# Designing a minibinder for a Phytophthora OTU domain-containing protein

Target, an OTU domain-containing protein from Phytophthora: MHEWHLRYQHLFDDDDSDDDKEGLCLQKPAWYTPEDIRSSLFCCLRHAFARYEDDYLTDLTQYMQELEELSGLFDEDYLVSIRNEQSDGSELAIFAAAQYHGCNIELKTLNYNCKVVSTFTYSVDDASRTISIARIGLYYCLQVEGMHI

Starting binder: NELEELKEIFKGDSNIFKSMIKLLEKIISEYENAEEKDEEVIETLEEILIDVKENSLDVEQTYLKIVYALRQ

Here is the predicted structure of the unmutated complex.
Amino acid sequence: MHEWHLRYQHLFDDDDSDDDKEGLCLQKPAWYTPEDIRSSLFCCLRHAFARYEDDYLTDLTQYMQELEELSGLFDEDYLVSIRNEQSDGSELAIFAAAQYHGCNIELKTLNYNCKVVSTFTYSVDDASRTISIARIGLYYCLQVEGMHI
Amino acid sequence: NELEELKEIFKGDSNIFKSMIKLLEKIISEYENAEEKDEEVIETLEEILIDVKENSLDVEQTYLKIVYALRQ
Repeated sequence: MHEWHLRYQHLFDDDDSDDDKEGLCLQKPAWYTPEDIRSSLFCCLRHAFARYEDDYLTDLTQYMQELEELSGLFDEDYLVSIRNEQSDGSELAIFAAAQYHGCNIELKTLNYNCKVVSTFTYSVDDASRTISIARIGLYYCLQVEGMHI
Repeated sequence: NELEELKEIFKGDSNIFKSMIKLLEKIISEYENAEEKDEEVIETLEEILIDVKENSLDVEQTYLKIVYALRQ
């Protein structure tokens, strides 16, 4: 798991995938690539929504337990693993995060040849924004807006 | 109450896809026989059924796609 972060660094550089019709930025897309492999999805969520406080994952897992579509589907060991930053995440967690934040979450699944093999959007009625997350195996990274400089 | 039946299948420990196929076929039949048919829901469920039979979805993705279809 650790080595593939280094192995796939070129996916997160914008020099091989030039689509300039959308960007005024120097690089697109720019990526946030969490260093904590064991909790990368939730690192992406913390970054996307600026939620770095200690109780964020407690609040999120409490919401996951209460959401009607998901209630009863999570065992406590899984929820504890999220709070302890030891969970790879799940599509159910992404669905819950979309609802919790009122935000569409687009998930791009990549194969190990760096090709997008599927895309699915966890939509929310009247969502305020859309964020895009890429998944390679069990590792998640966040597409951030292009940055000046 | 389709959501509760779906949750019970999802929490099962064997033959989840076969049980989901059976439930999907049951729901589609019920919608087709309703006095007011919702053709969009029926089409969406039929697409999910095809995808499940082709093994193109995992369990969580199948569950969530059905949830989205039933919310229409």

Every structure and effect described here comes from a computed prediction of the interface, not from measurement.

## Trial 1: Y63E

Q: The starting binder is the first working design. Its Y63, in helix 4, rests against target L73 and hydrogen-bonds to the backbone of target E69. Can Y63E be regarded as beneficial for predicted binding?

A: No, it is highly detrimental. No reliable binding pose emerges. Glutamate probably fails to cover the leucine as a ring does, and it brings negative charge toward an already acidic patch.

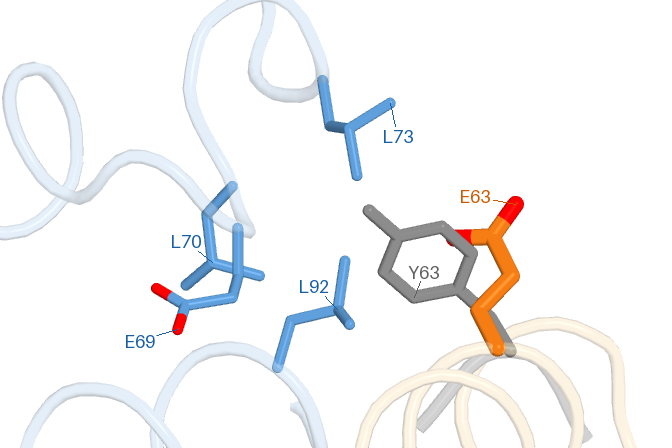
Y63E overlaid on the earlier pose near target E69 and L73, with the old side chain gray, the new one orange and target residues blue. The close-ups each come from a single predicted structure, whose polar contacts are dashed; the text follows the consensus of the predictions, so the two can differ.

## Trial 2: D58A, E60N, L64F, K65R

Q: Binder loop residue D58 lies near the like-charged target E91. In helix 4, E60 hydrogen-bonds to the backbone of target E91 and L92, L64 contacts target E91, L92, F95 and Y122, and K65 meets target F120. Is the D58A, E60N, L64F, K65R variant a predicted upgrade or downgrade?

A: A large downgrade, with no dependable pose. Disturbing the backbone bonds of E60 may contribute, but no single mutation can be blamed.

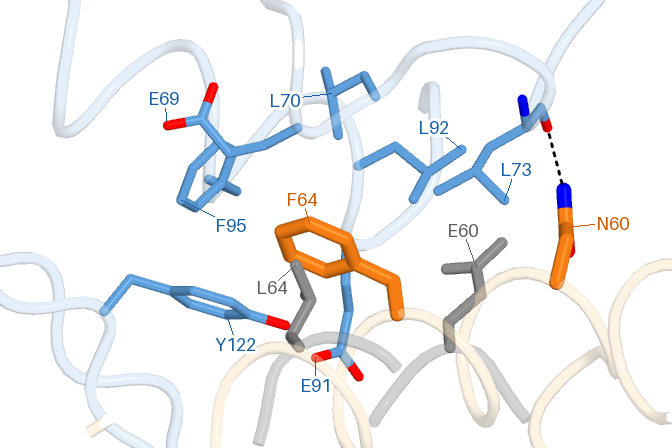
L64F and E60N near target E91, L92, F95 and Y122.

## Trial 3: Q61L, Y68W

Q: In binder helix 4, Q61 grazes target E91 and F120, while Y68 lies against target F95, F120 and Y122 and hydrogen-bonds to the backbone of target S123. Predicted gain, loss or no change from Q61L with Y68W?

A: A large loss, leaving the binder's placement uncertain. Tryptophan lacks the hydroxyl and may be too bulky among the target's rings, though Q61L could also be responsible.

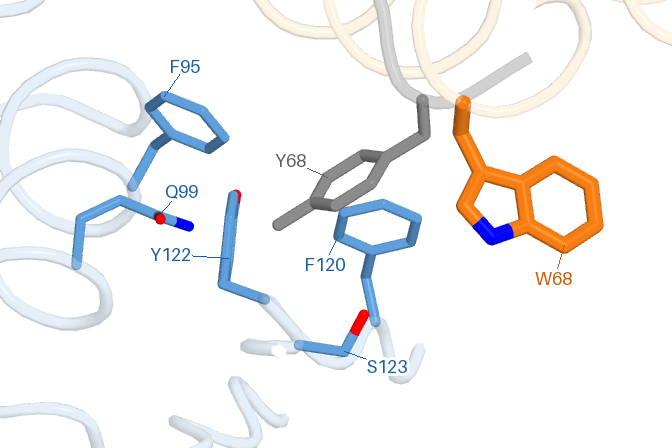
Y68W overlaid on the earlier pose beside target F95, F120, Y122 and S123.

## Trial 4: L3H, F10Y

Q: In binder helix 1, L3 brushes target E68 and E69, and F10 sits against target L73 and L92. After L3H and F10Y, is the binder expected to attach better than before?

A: No, it is expected to attach less well, and its pose is unresolved. Both mutations add polarity, and a hydroxyl may be unwelcome beside two leucines, but their effects cannot be separated.

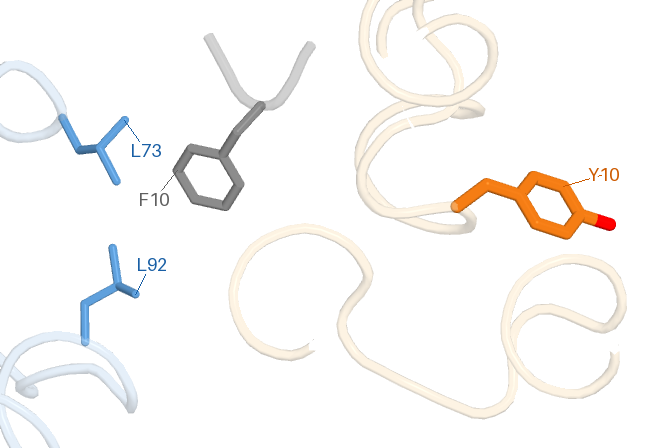
F10Y overlaid on the earlier pose next to target L73 and L92.

## Trial 5: F10S

Q: F10S alone replaces the binder ring that touches target L73 and L92. I need predicted binding at least as good as the working design's. Does this variant clear that bar?

A: No, it falls far short and finds no convincing pose. Small, polar serine presumably leaves the leucines uncovered, suggesting that this position needs a large nonpolar side chain.

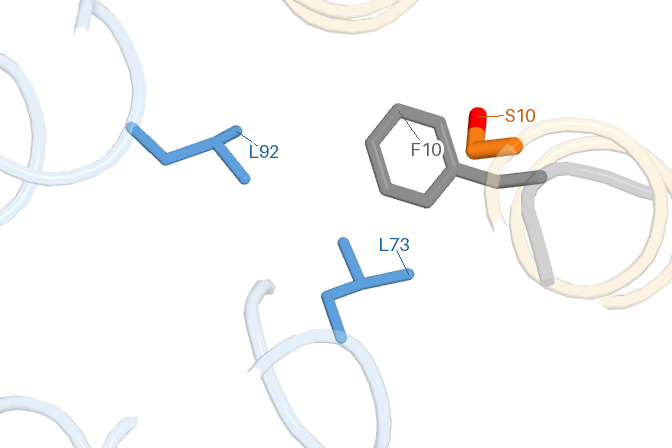
F10S beside target L73 and L92.

## Trial 6: V67I

Q: Binder V67, in helix 4, leans on target E69. Could you tell me whether V67I tends to improve or spoil modelled binding?

A: It tends to improve it, and V67I enters the working design. I67 itself only skims target E69, but binder L3 now settles against target E68, and binder Y68 against target S123. The extra carbon may help indirectly by adjusting how the helices sit.

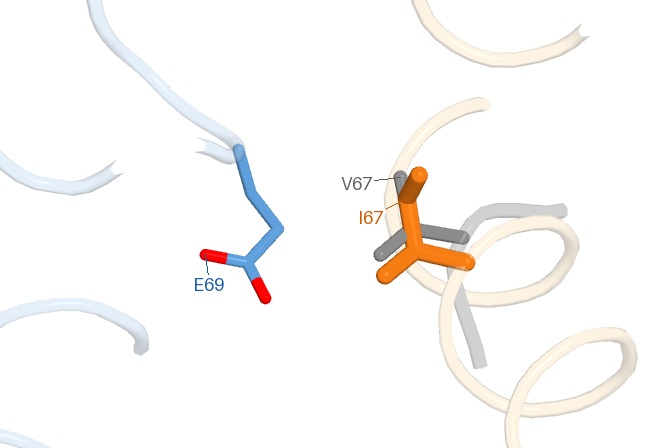
V67I next to target E69.

## Trial 7: S14K

Q: Binder S14 lies in a loop and makes no lasting contact with the target. Can S14K be considered beneficial for predicted binding?

A: No, it is inconsequential, and S14 stays. The lysine also finds no steady partner, so its charge probably has little to act on.

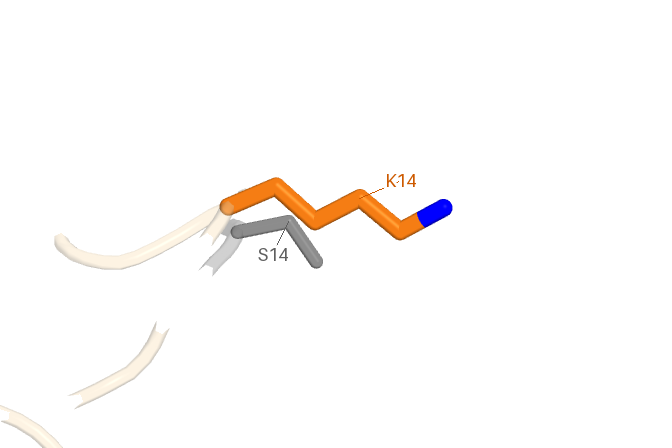
S14K, with no target residue close enough to draw.

## Trial 8: L3I, F10A, Q61Y, Y68F

Q: Binder L3 now touches target E68, F10 covers target L73 and L92, and Q61 hydrogen-bonds to target E91. Binder Y68 meets target F95, F120 and Y122 and bonds to the S123 backbone. For predicted binding, is the L3I, F10A, Q61Y, Y68F variant an upgrade or a downgrade?

A: A steep downgrade, without a trustworthy pose. F10A is a plausible cause given the F10S result, although Y68F also removes a hydrogen-bonding hydroxyl and the other mutations may matter.

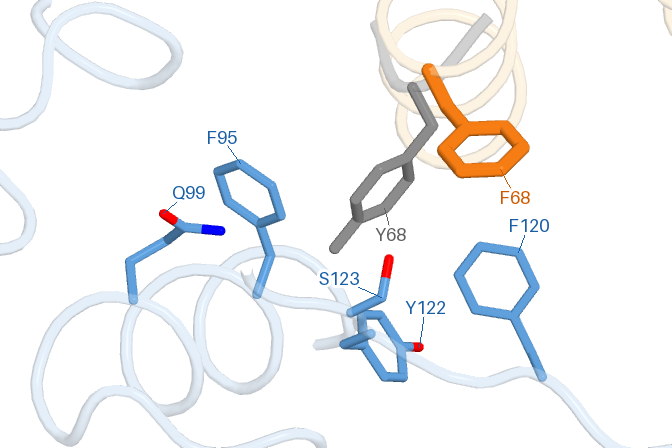
Y68F overlaid on the earlier pose among target F95, F120, Y122 and S123.

## Trial 9: K18D, D58T, Y63F, L64F

Q: Binder K18, in helix 2, has no steady target partner, and D58 sits near target E91. Binder Y63 touches target L73 and bonds to the E69 backbone, while binder L64 meets target E91, L92, F95 and Y122. Computed gain, loss or no change from K18D, D58T, Y63F and L64F?

A: Gain, and all four join the working design. D18 makes no steady contact, while T58 replaces a likely repulsion with a hydrogen bond to target E91. F63 gives up the backbone bond but keeps target L73, and F64 trades target E91 for L70, giving it a more hydrophobic setting.

Nearby, binder Q61 gains target F120 and binder Y68 loses target Y122. Binder E60 loses its backbone bonds and rests against the like-charged target E91. Less repulsion at 58 and fuller packing at 64 may outweigh these costs, but the credit belongs to the group. L64F also appeared in trial 2, so accompanying changes evidently matter.

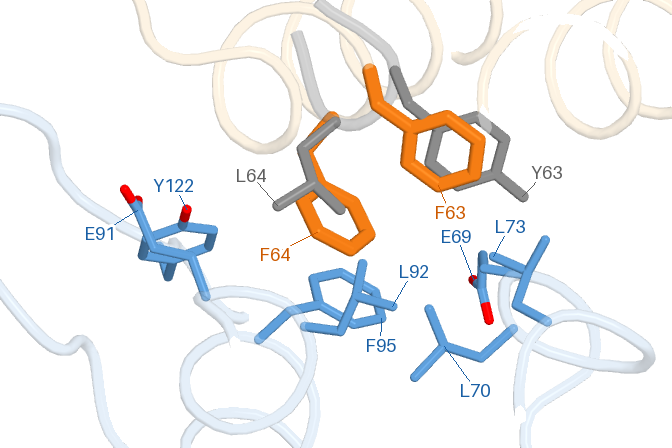
L64F and Y63F near target L70, L73, L92, F95 and Y122.

## Trial 10: K7T, Q61M

Q: Binder K7, in helix 1, hydrogen-bonds to the backbone of target E68 and S71 and to the S71 side chain, and lies along target E69 and L73. Binder Q61 bonds to target E91 and touches target F120. Do K7T and Q61M make the modelled binder attach better?

A: No, it attaches far less well in the prediction, with no settled pose. Threonine probably lacks lysine's reach, and methionine cannot donate glutamine's hydrogen bond; either could account for the drop.

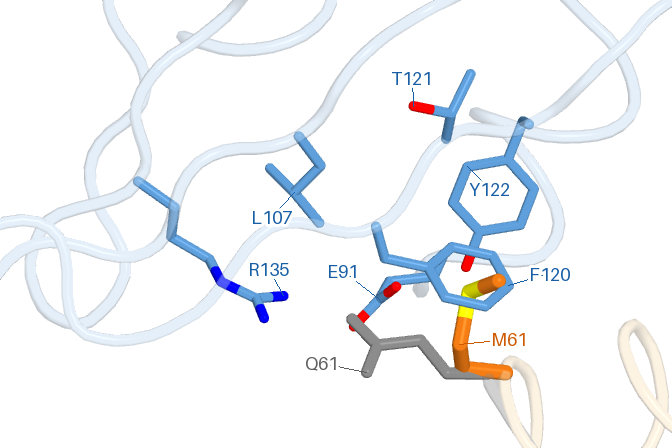
Q61M overlaid on the earlier pose near target E91, L107, F120 and R135.

## Trial 11: K7D, F10G, L57A, T58F

Q: Binder K7 bonds to target E68 and S71, and F10 covers target L73 and L92. In the binder's loop, L57 touches target F120 and T58 bonds to target E91. Is the K7D, F10G, L57A, T58F variant predicted to at least match the working design?

A: No, it misses by a wide margin and cannot be placed reliably. The set reverses a charge beside glutamates, strips away nonpolar surface and removes a hydrogen-bonding hydroxyl, so several causes are plausible.

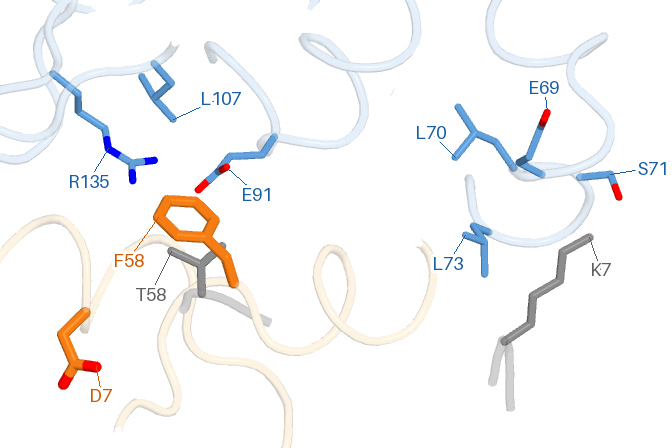
K7D and T58F overlaid on the earlier pose near target E69, S71, L73 and E91.

## Trial 12: T44S, V59K

Q: Neither binder T44, in helix 3, nor V59, in helix 4, touches the target consistently. Would you let me know whether T44S with V59K tends to improve or spoil predicted binding?

A: It improves it greatly, and the working design takes both. Neither new residue makes a steady target contact, so contacts do not explain the result. K59 might offset nearby negative charge, or the pair might subtly alter the fold, but these are guesses.

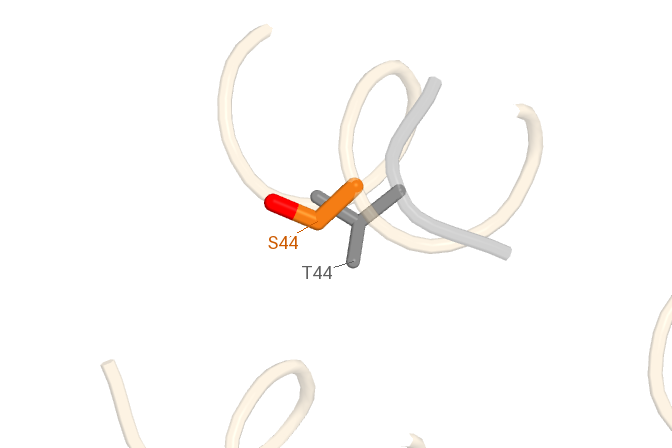
T44S, with no target residue within drawing range.

## Trial 13: K11A, F63Y

Q: Binder K11, in helix 1, and F63 both press on target L73. Can K11A with F63Y be regarded as beneficial in the prediction?

A: No, the pair is strongly detrimental and yields no credible pose. Tyrosine at 63 was compatible with a pose in earlier designs, which casts suspicion on losing lysine's long chain. However, the restored hydroxyl may also fit poorly beside F64.

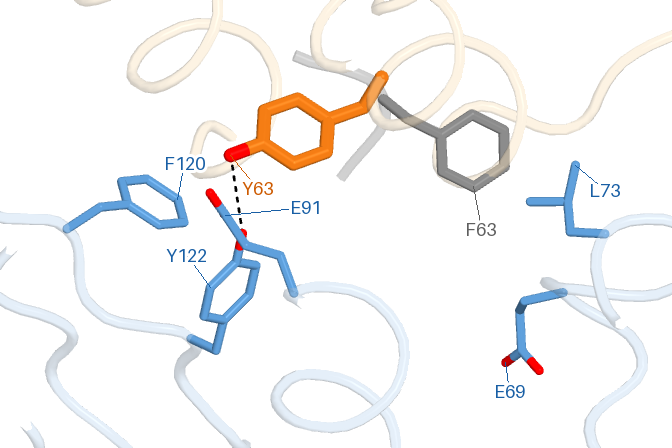
F63Y with target E69, L73 and E91.

## Trial 14: K7Y, F64W

Q: Binder K7 bonds to the backbone of target E68 and S71, and binder F64 nestles among target L70, L92, F95 and Y122. Is the K7Y, F64W variant expected to be an upgrade or a downgrade?

A: A major downgrade, with the pose left in doubt. Tryptophan may overfill the pocket, and tyrosine lacks lysine's charged tip; the trial does not distinguish these explanations.

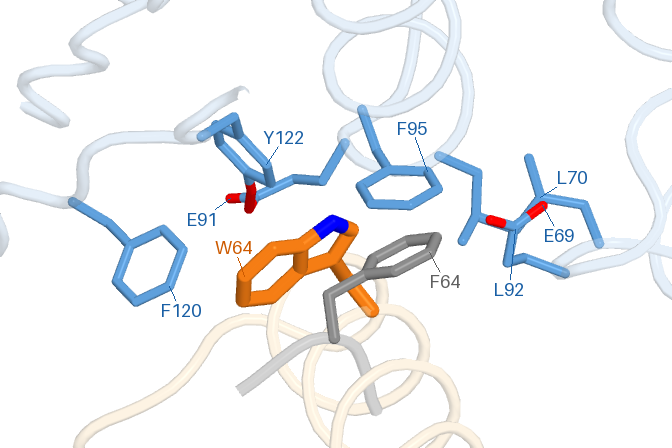
F64W among target L70, L92, F95 and Y122.

## Trial 15: F64L

Q: F64L restores the starting residue where the binder's ring meets target L70, L92, F95 and Y122. Predicted gain, loss or no change?

A: A large loss. Leucine keeps three of those partners but not L70. Binder L3 loses target E68 and binder L57 loses target F120, and new contacts from binder K7 to target S71 and binder F63 to target L92 do not compensate. This lone mutation shows that the working design favors phenylalanine, probably because it fills the pocket more completely.

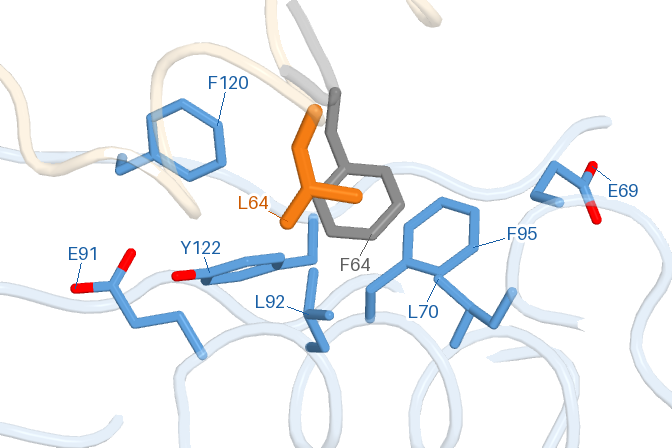
F64L beside target L70, L92, F95 and Y122.

## Trial 16: I67L, R71K

Q: In binder helix 4, I67 and R71 both lie against target E69, and R71 forms a salt bridge with it. After I67L and R71K, is the binder predicted to attach better?

A: No, much less well. L67 still touches target E69, and K71 keeps the salt bridge but not the packing. Binder L3 also loses target E68, and binder K7 no longer rests on target E69. Side-chain shape seems to matter beyond charge and hydrophobicity, though neither mutation is isolated.

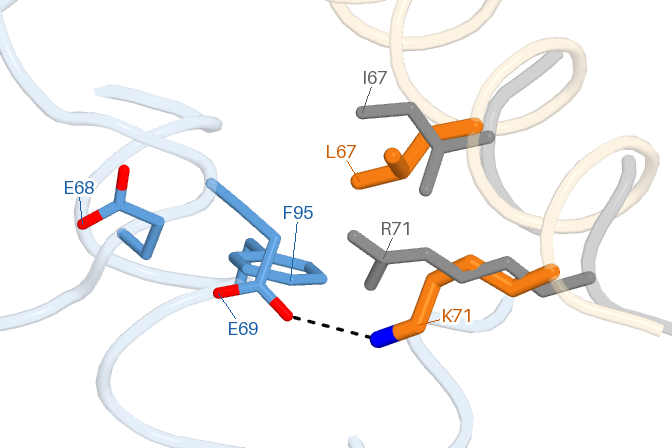
R71K and I67L near target E68, E69 and F95.

## The best design

The best design comes from trial 12 and carries K18D, T44S, D58T, V59K, Y63F, L64F and V67I. Its modelled interface is confident, and it is predicted to bind far better than the starting binder.

Final binder: NELEELKEIFKGDSNIFDSMIKLLEKIISEYENAEEKDEEVIESLEEILIDVKENSLTKEQTFFKIIYALRQ

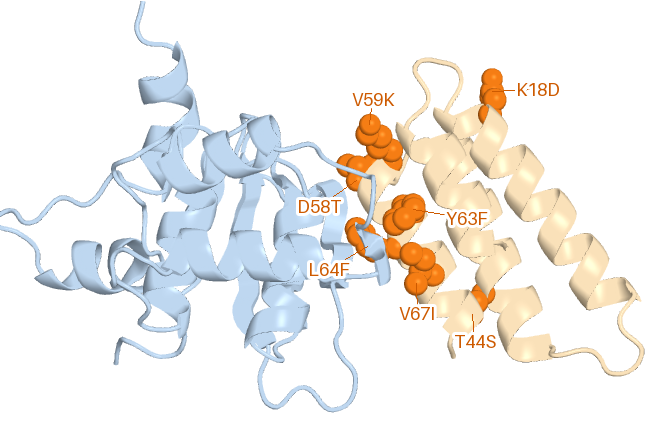
The final complex, with the target pale blue, the binder pale orange and side chains that differ from the start as orange spheres.

## What this target wants

The predictions favor nonpolar rings over the target's hydrophobic patch: binder F64 against L70, L92, F95 and Y122, binder F10 against L73 and L92, and binder F63 against L73. Single mutations argue against serine at 10, glutamate at 63 and leucine at 64. Binder Y68 adds a ring against target F95 and Y122 and a bond to the S123 backbone.

Around the acidic rim, the favored binder has long, positive side chains, with K7 reaching the backbone of target E68 and S71, and R71 pairing with target E69. Its neutral donors T58 and Q61 bond to target E91, and isoleucine is preferred to valine at 67. Binder L3, K11, L57 and K65 supply peripheral packing.

Evidence from combined mutations is less certain, but it discourages replacing K7 or Q61 and using tryptophan at 64 or 68. The predictions also favor keeping S44 and K59 together, although neither steadily touches the target.